The target is the MazF-family toxin component of a toxin-antitoxin system from Secundilactobacillus malefermentans.

Target sequence: MNEIVTVFIEYTEINGGKKRPALVYQRNEESLILLRITSHFENKSAKIKKQYYHIDKWEQANLAKESWIDVGSTETFPAHGLNLKVIGQLSLLDKVGLSKFIENFYHQ

Starting nanobody, numbered sequentially along the chain: QVQLQESGGGLVQAGGSLRLSCAASGSISDRTIWTWYRQAPGKQREWVATMQRSGSVRYASSVEGRFTLSRDNAKNTVYLQMNSLKPEDTAVYYCNLLYRLEEYWGQGTQVTVSS

This is the structural model for those sequences.
């Protein structure tokens, strides 16, 4: 069963590695689809900035800083391949905004 | 719309090899993520291998070293080379494509490994 969930996590892969933040965009029984988030927007090229969605209600989402979602940074992990902790979720405003942003970026 | 066609399944003796193919219809860019899953009778579907957008591949520990996932972008096709097959590898194998944040699934191809 596939589900759009739009929650923020901190995670490591099961066999170690650095703790990283991400947005879980979609969940099913077998896999998680993740997008990268960043607070470092100004250092990106103009082309790359076009794939960055600005999170309007980042404080409500329990993020420590103004942040962006990179809609072109998709990664898929097995559902049980990560050690993760949910830290927040997108506001309704940002869920709608992200959906429109993704549509414009990929389908126009 | 994108459609996936799996092929290459069949019956093989333990220790043998098979190559599965998954071909996608239509024009597909390099922002694809390809995953193989398998489901044995009476079990939950399990993850086998994923090729990320970069081309890097991760494998389930049960198949690492025996299976190799590769891609032919000119044909919009991925291949799962399965070597040193064991009866435990018997399952329906499903291809999954994530493209533009949308998932596409094949119908599955049966692999049966006899002892």
């Amino acid at each position: 069963m596939n589900e759009i969930v739009t929650v923020f996590i901190e995670y490591t892969e099961i066999n170690g590695g650095k703790k990283r933040p991400a947005l879980v965009y979609q969940r099913n029984e077998e896999s998680l689809i993740l997008l990268r988030i960043t607070s470092h927007f100004e250092n990106k090229s103009a082309k790359i900035k076009k794939q960055y969605y600005h999170i309007d209600k980042w404080e409500q989402a329990n993020l420590a800083k103004e942040s962006w979602i990179d809609v072109g940074s998709t990664e898929t992990f097995p559902a049980h391949g990560l050690n993760l902790k949910v830290i927040g979720q997108l506001s309704l405003l940002d869920k709608v905004g992200l959906s429109k942003f993704i549509e414009n970026f990929y389908h126009q | 719309q994108v459609q996936l066609q799996e092929s290459g399944g069949g019956l093989v003796q333990a220790g043998g090899s098979l190559r599965l193919s998954c071909a996608a219809s239509g024009s597909i860019s390099d922002r694809t993520i390809w995953t193989w899953y398998r489901q044995a009778p009476g079990k939950q579907r399990e993850w086998v291998a994923t090729m990320q957008r970069s081309g890097s591949v991760r494998y389930a520990s049960s198949v690492e070293g025996r299976f190799t996932l590769s891609r032919d972008n000119a044909k919009n096709t991925v291949y799962l080379q399965m070597n040193s097959l064991k009866p435990e590898d018997t399952a329906v194998y499903y291809c999954n494509l994530l493209y533009r944040l949308e998932e596409y699934w094949g119908q599955g191809t049966q692999v049966t490994v006899s002892s």

None of these binders has been made or assayed; all structures and binding effects are computed predictions.

## Trial 1: Arg53

Methionine goes in place of the binder's Arg53, a CDR2 residue that hydrogen-bonds to the target's backbone at Gly72 and Thr74 and rests on Ser73. The variant scores level with the starting design, which remains the working design. Methionine only grazes Gly72 and Thr74, so arginine's bonds apparently bring little net gain.

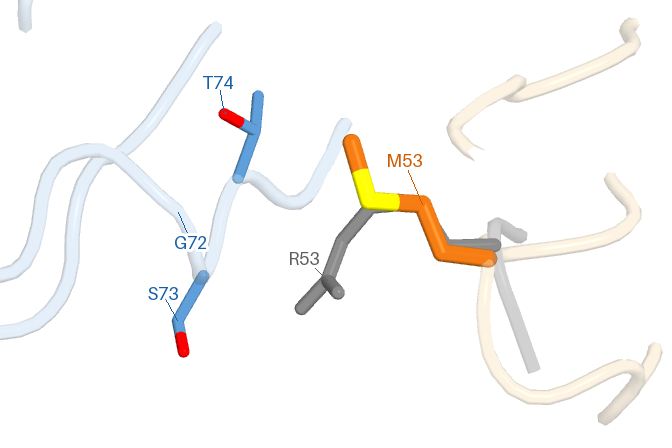
Methionine (orange) in place of Arg53 (gray), with target residues Gly72, Ser73 and Thr74 (blue). Throughout, dashed lines are the polar contacts of just the one model drawn; some don't hold up in repeat predictions, and the text doesn't count them.

## Trial 2: Arg100

In CDR3, Arg100 lies against the target's helical Tyr106 and hydrogen-bonds to its backbone. Proline in its place is predicted to be very harmful. No reliable binding pose emerges; proline cannot donate that bond and may also distort the loop.

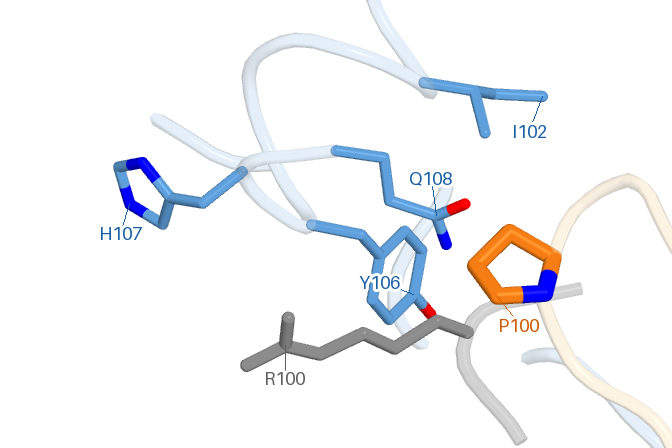
Proline in place of Arg100, with the target's Ile102, Tyr106, His107 and Gln108.

## Trial 3: Arg58

This trial puts glutamine in place of CDR2's Arg58, which forms a salt bridge with the target's Glu13. It scores above the working design and replaces it. Glutamine hydrogen-bonds to Glu13, suggesting that a neutral partner suffices, though the contacts do not explain the gain.

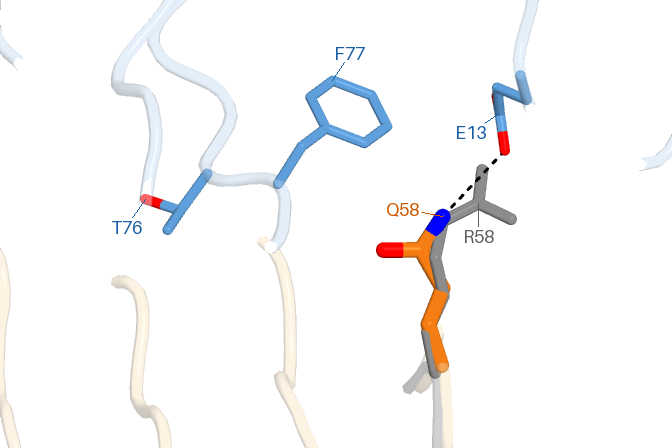
Glutamine in place of Arg58, near the target's Glu13, Thr76 and Phe77.

## Trial 4: Leu98

Methionine goes in place of Leu98, a CDR3 residue resting on Ile33 in a target strand. The result scores far below the working design. The complex cannot be modelled with confidence, perhaps because a flexible, unbranched chain fits less snugly than leucine.

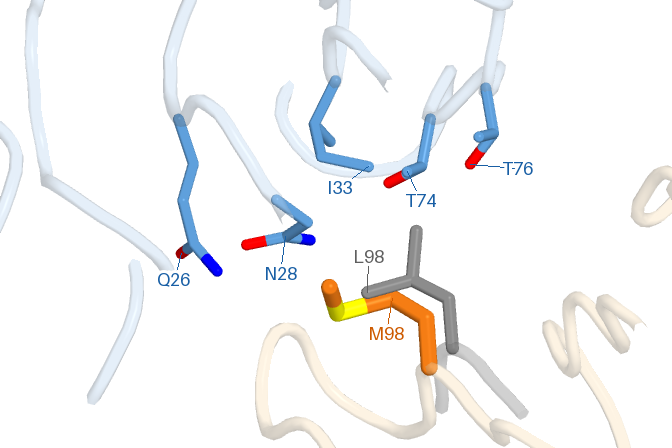
Methionine in place of Leu98, with the target's Gln26, Ile33 and Thr74.

## Trial 5: Gln52

CDR2's Gln52 lies against the target's Glu75 and hydrogen-bonds to the backbone of Thr76. Arginine in its place is predicted to be harmful. It forms a salt bridge with the target's Glu13 and touches Phe77, while the binder's Leu98 gains contact with the target's Thr74. However, the Thr76 bond disappears, as do bonds from the binder's Gln58 to Glu13 and from its Arg31 to the target's Gln51. These losses probably outweigh the gains.

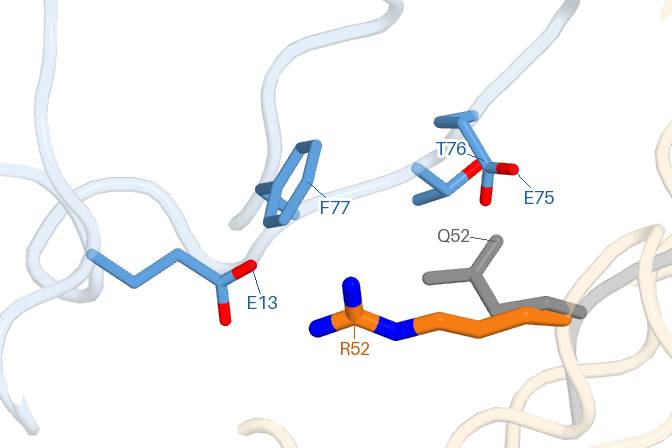
Arginine in place of Gln52, with the target's Glu13, Glu75, Thr76 and Phe77.

## Trial 6: Gln52

Valine in place of Gln52 removes the amide that meets the target's Glu75 and Thr76. The variant scores far below the working design and has no dependable pose. A short hydrocarbon side chain cannot bond to the strand's backbone, a likely cause.

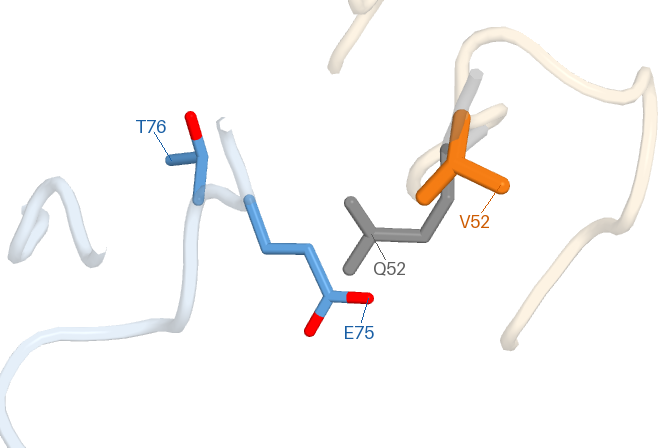
Valine in place of Gln52, beside the target's Glu75 and Thr76.

## Trial 7: Arg100

Isoleucine goes in place of Arg100, which both touches and hydrogen-bonds to the target's Tyr106. The prediction is that this is harmful. Isoleucine contacts Tyr106 and His107 but makes no hydrogen bond. The binder's Arg31 gains contact with Tyr106 and loses its bond to the target's Gln51, while the binder's Leu101 leaves Tyr106. Nonpolar contact alone seems insufficient here.

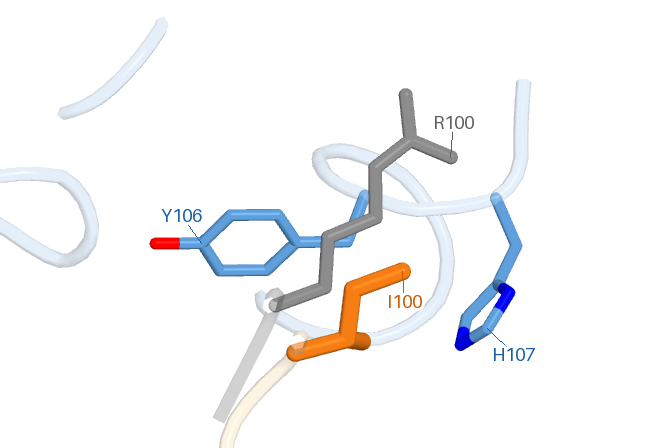
Isoleucine in place of Arg100, beside the target's Tyr106 and His107.

## Trial 8: Ile33

The binder's own Ile33, in CDR1, lies across the target strand at Thr74, Glu75 and Thr76. With tyrosine in its place, the design scores far below the working design. Its placement becomes uncertain, possibly because the ring is too bulky for this space.

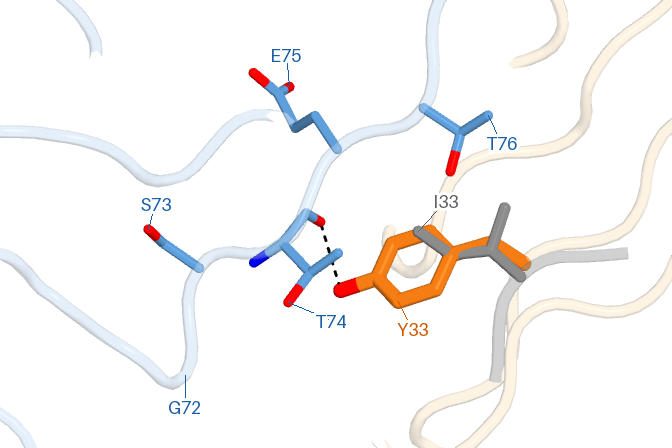
Tyrosine in place of binder Ile33, along target residues Gly72 to Thr76.

## Trial 9: Leu101

Next comes isoleucine in place of Leu101, a CDR3 residue nestled among the target's Tyr25, Thr74, Ile102 and Tyr106. The substitution is predicted to be very harmful. No convincing pose results. Since the two residues are isomers, shape probably matters: isoleucine branches closer to the backbone.

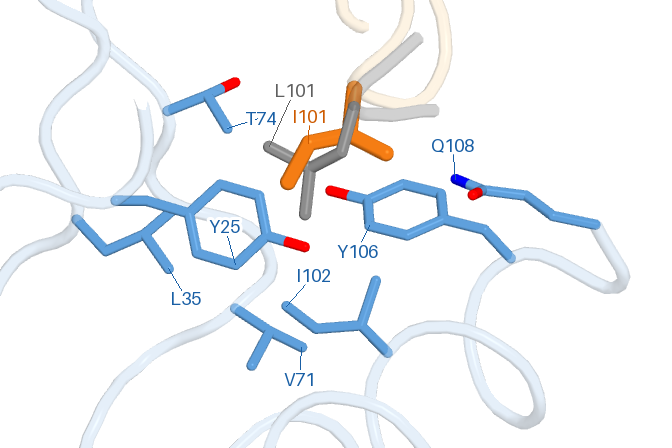
Isoleucine in place of Leu101, among the target's Tyr25, Thr74, Ile102 and Tyr106.

## Trial 10: Gln52

Glutamate in place of Gln52 keeps the shape that lies against the target's Glu75 and bonds to Thr76, but adds a charge. It scores far below the working design. The binding mode is unresolved; glutamate lacks the amide's hydrogen-bond donor and would likely repel Glu75.

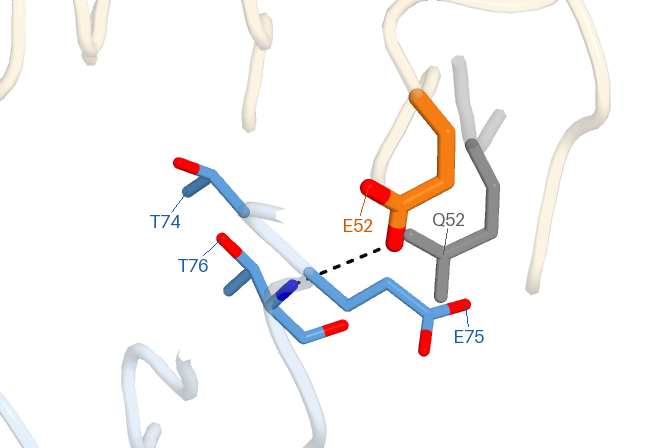
Glutamate in place of Gln52, with the target's Thr74, Glu75 and Thr76.

## Trial 11: Arg53

Glutamine goes in place of Arg53, which bonds to the target's backbone at Gly72 and Thr74 and touches Ser73 and Thr74. This is predicted to be very helpful and is carried forward. Glutamine keeps only the contact and backbone bond with Thr74. A compact, neutral amide may make that bond at less cost than a long, charged chain, while methionine cannot make it at all.

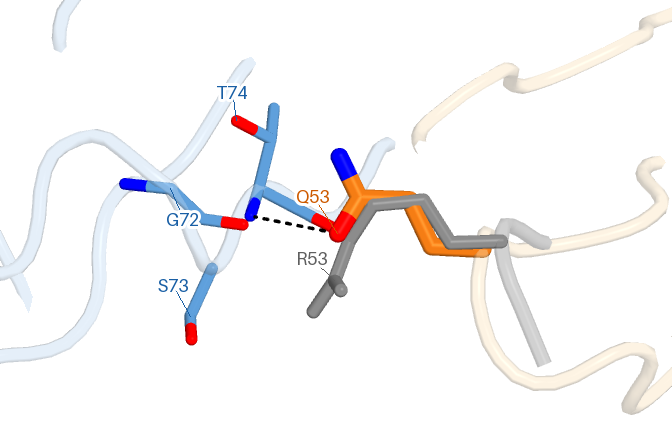
Glutamine in place of Arg53, beside the target's Gly72, Ser73 and Thr74.

## Trial 12: Leu98

Tryptophan in place of Leu98 enlarges the side chain resting on the target's Ile33. The variant scores below the working design. The ring keeps that contact and also reaches the target's Gln26, so extra contact apparently does not make up for losing leucine's fit.

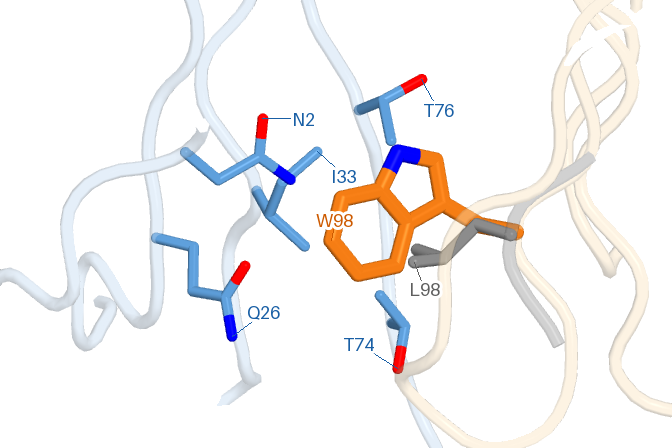
Tryptophan in place of Leu98, with the target's Gln26, Ile33 and Thr74.

## Trial 13: Glu103

CDR3's Glu103 hydrogen-bonds to the target's Asn2 and Asn28. Histidine in its place is predicted to be helpful and joins the working design. It bonds to the target's Gln26 and rests on the target's Ile33. In the binder's framework, Arg45 gains a salt bridge and Trp105 a contact, both with the target's Glu30. A largely neutral ring may suit this mixed polar and nonpolar surface better than a carboxylate.

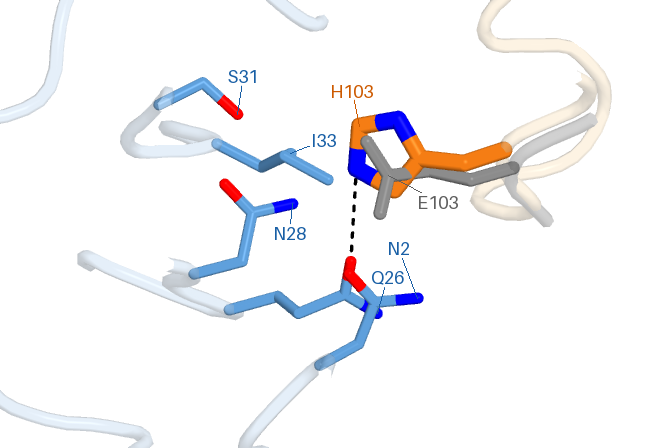
Histidine in place of Glu103, with the target's Asn2, Gln26, Asn28 and Ile33.

## Trial 14: Arg100

Lysine goes in place of Arg100, the partner of the target's Tyr106. The substitution is predicted to be harmless but no improvement, so arginine stays. Lysine preserves both the contact and the backbone bond, suggesting that either long, positive donor serves.

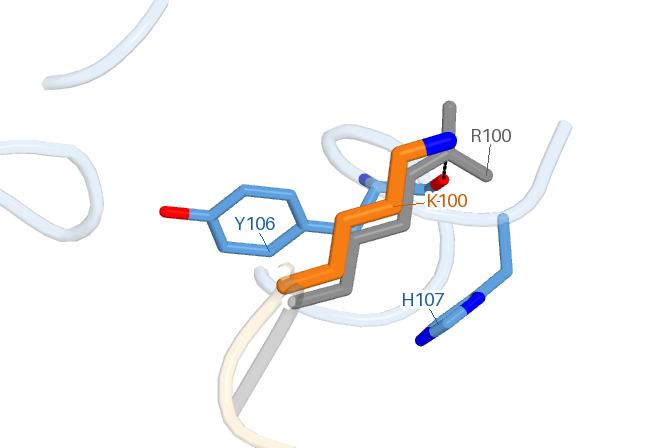
Lysine in place of Arg100, beside the target's Tyr106 and His107.

## Trial 15: Leu101

Alanine in place of Leu101 trims the side chain touching the target's Tyr25, Ile102 and Tyr106. This scores far below the working design. No trustworthy pose is found, presumably because a methyl group leaves the hydrophobic patch uncovered.

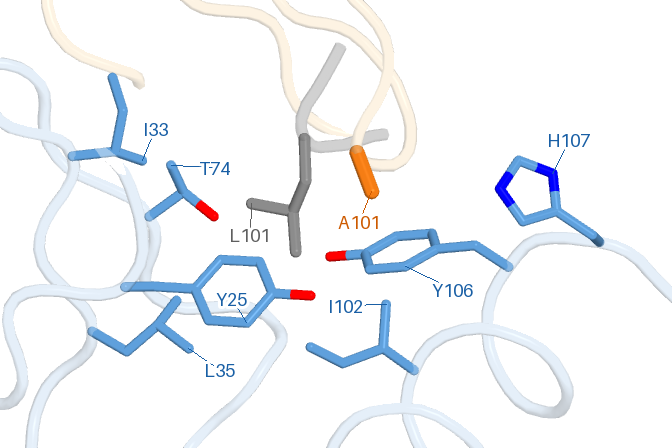
Alanine in place of Leu101, among the target's Tyr25, Ile102 and Tyr106.

## Trial 16: Leu98

Alanine goes in place of Leu98, whose one partner is the target's Ile33. It is predicted to be very harmful. Alanine makes no consistent target contact, the binder's Gln53 loses its bond to the target's Thr74, and its Trp105 leaves Glu30. The binder's Tyr37, Gln58 and Leu101 gain contacts with the target's Ser31, Phe77 and Gln26, respectively. Leucine may therefore help seat the wider interface.

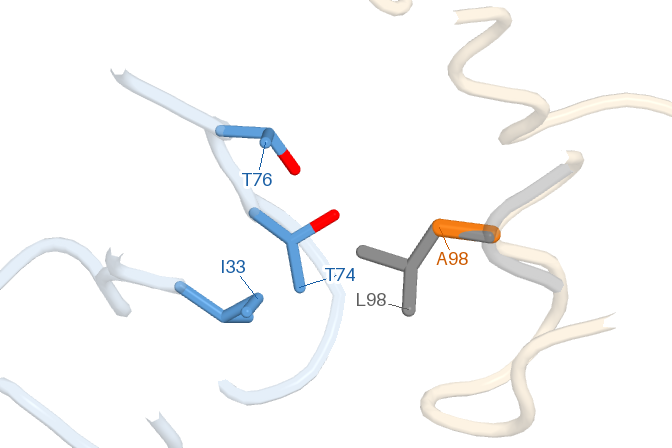
Alanine in place of Leu98, with the target's Ile33, Thr74 and Thr76.

## Trial 17: Leu101

Leu101 sits against the target's Tyr25, Ile102 and Tyr106, and this trial puts proline in its place. The variant scores far below the working design. The pose is again uncertain; proline probably lacks the reach and may bend CDR3.

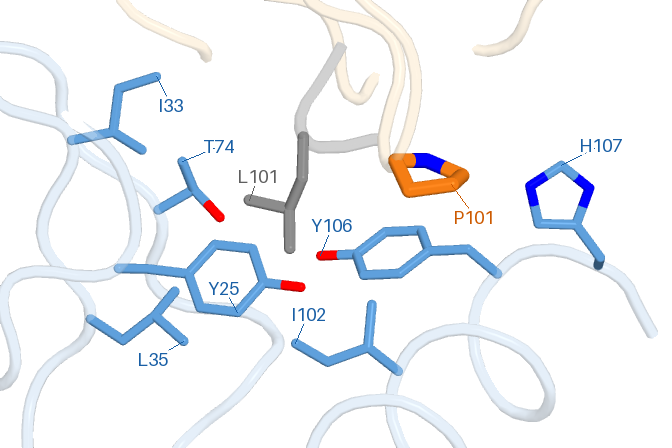
Proline in place of Leu101, among the target's Tyr25, Ile102 and Tyr106.

## Trial 18: Gln58

Arginine returns in place of Gln58, which now only brushes the target's Glu13, Thr76 and Phe77. The two versions score about the same, and glutamine stays. Arginine restores the Glu13 salt bridge but approaches the target's Arg20, so attraction and repulsion may cancel. Glutamine's earlier advantage seems to depend on the surrounding design.

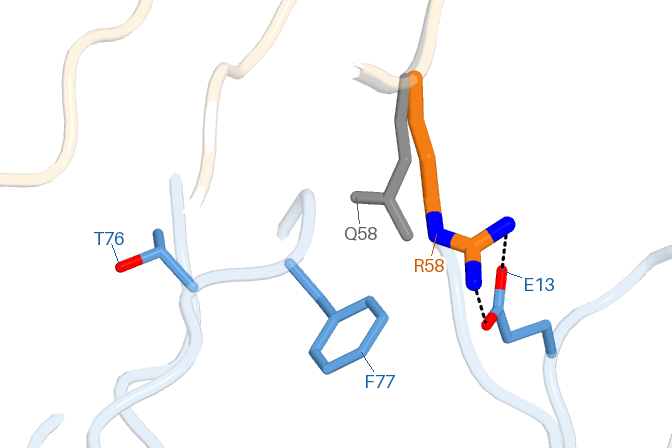
Arginine in place of Gln58, near the target's Glu13, Thr76 and Phe77.

## Trial 19: Ile33

Leucine goes in place of the binder's Ile33, which spans the target's Thr74, Glu75 and Thr76. The change is predicted to be harmful. Leucine touches the same residues, and the binder's Tyr37, Gln58 and His103 gain contacts with the target's Ser31, Phe77 and Asn2, respectively. But the binder's Arg31 loses its bond to the target's Gln51, and its Trp105 leaves Glu30. The altered branching may shift how the nanobody sits.

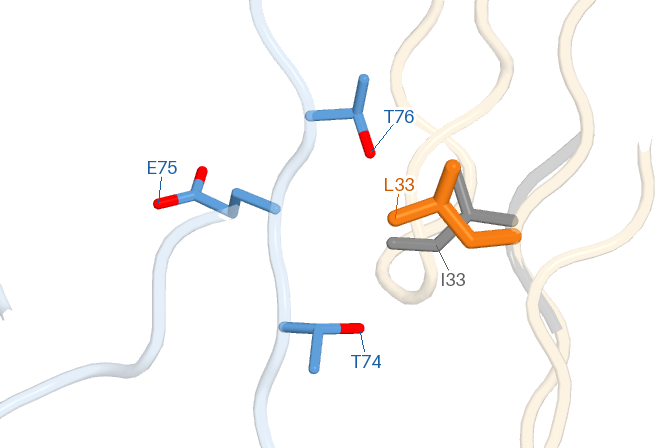
Leucine in place of binder Ile33, beside the target's Thr74, Glu75 and Thr76.

## The final design

The best design carries glutamine in place of both Arg53 and Arg58, and histidine in place of Glu103. It scores far above the start, with a confidently predicted interface.

Final sequence: QVQLQESGGGLVQAGGSLRLSCAASGSISDRTIWTWYRQAPGKQREWVATMQQSGSVQYASSVEGRFTLSRDNAKNTVYLQMNSLKPEDTAVYYCNLLYRLEHYWGQGTQVTVSS

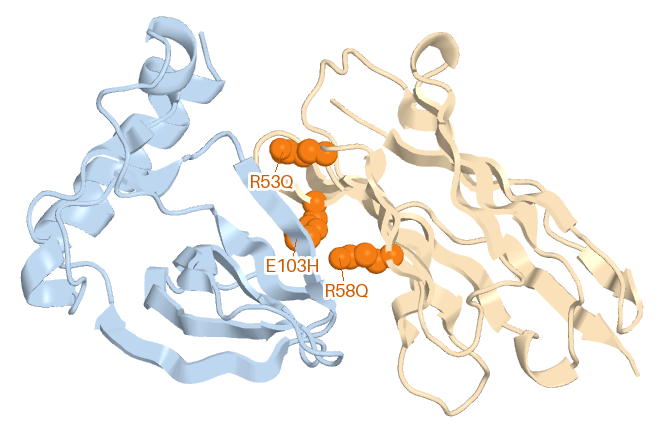
The final complex, with the target pale blue, the binder pale orange and the substituted side chains as orange spheres.

## What the target wants

The predictions favor closely fitted aliphatic side chains at three binder positions: Leu101 against the target's Tyr25, Ile102 and Tyr106, Leu98 against the target's Ile33, and the binder's Ile33 across Thr74 to Thr76. Every replacement tried there scores lower, even the isomers.

They also favor hydrogen bonds to the target's backbone: neutral glutamines at binder positions 52 and 53 for Thr76 and Thr74, and arginine or lysine at 100 for Tyr106. Histidine is preferred to glutamate at 103, while 58 accepts glutamine or arginine. The binder's Arg31 meets the target's Gln51, Gly72 and Phe105, its Tyr37, Arg45 and Trp105 meet Glu30, and its Trp47 meets Pro78, though none of these was varied.

The predictions argue against resizing or reshaping the three aliphatic residues, proline at 100 or 101, a nonpolar residue at 100, and a charged or short nonpolar residue at 52.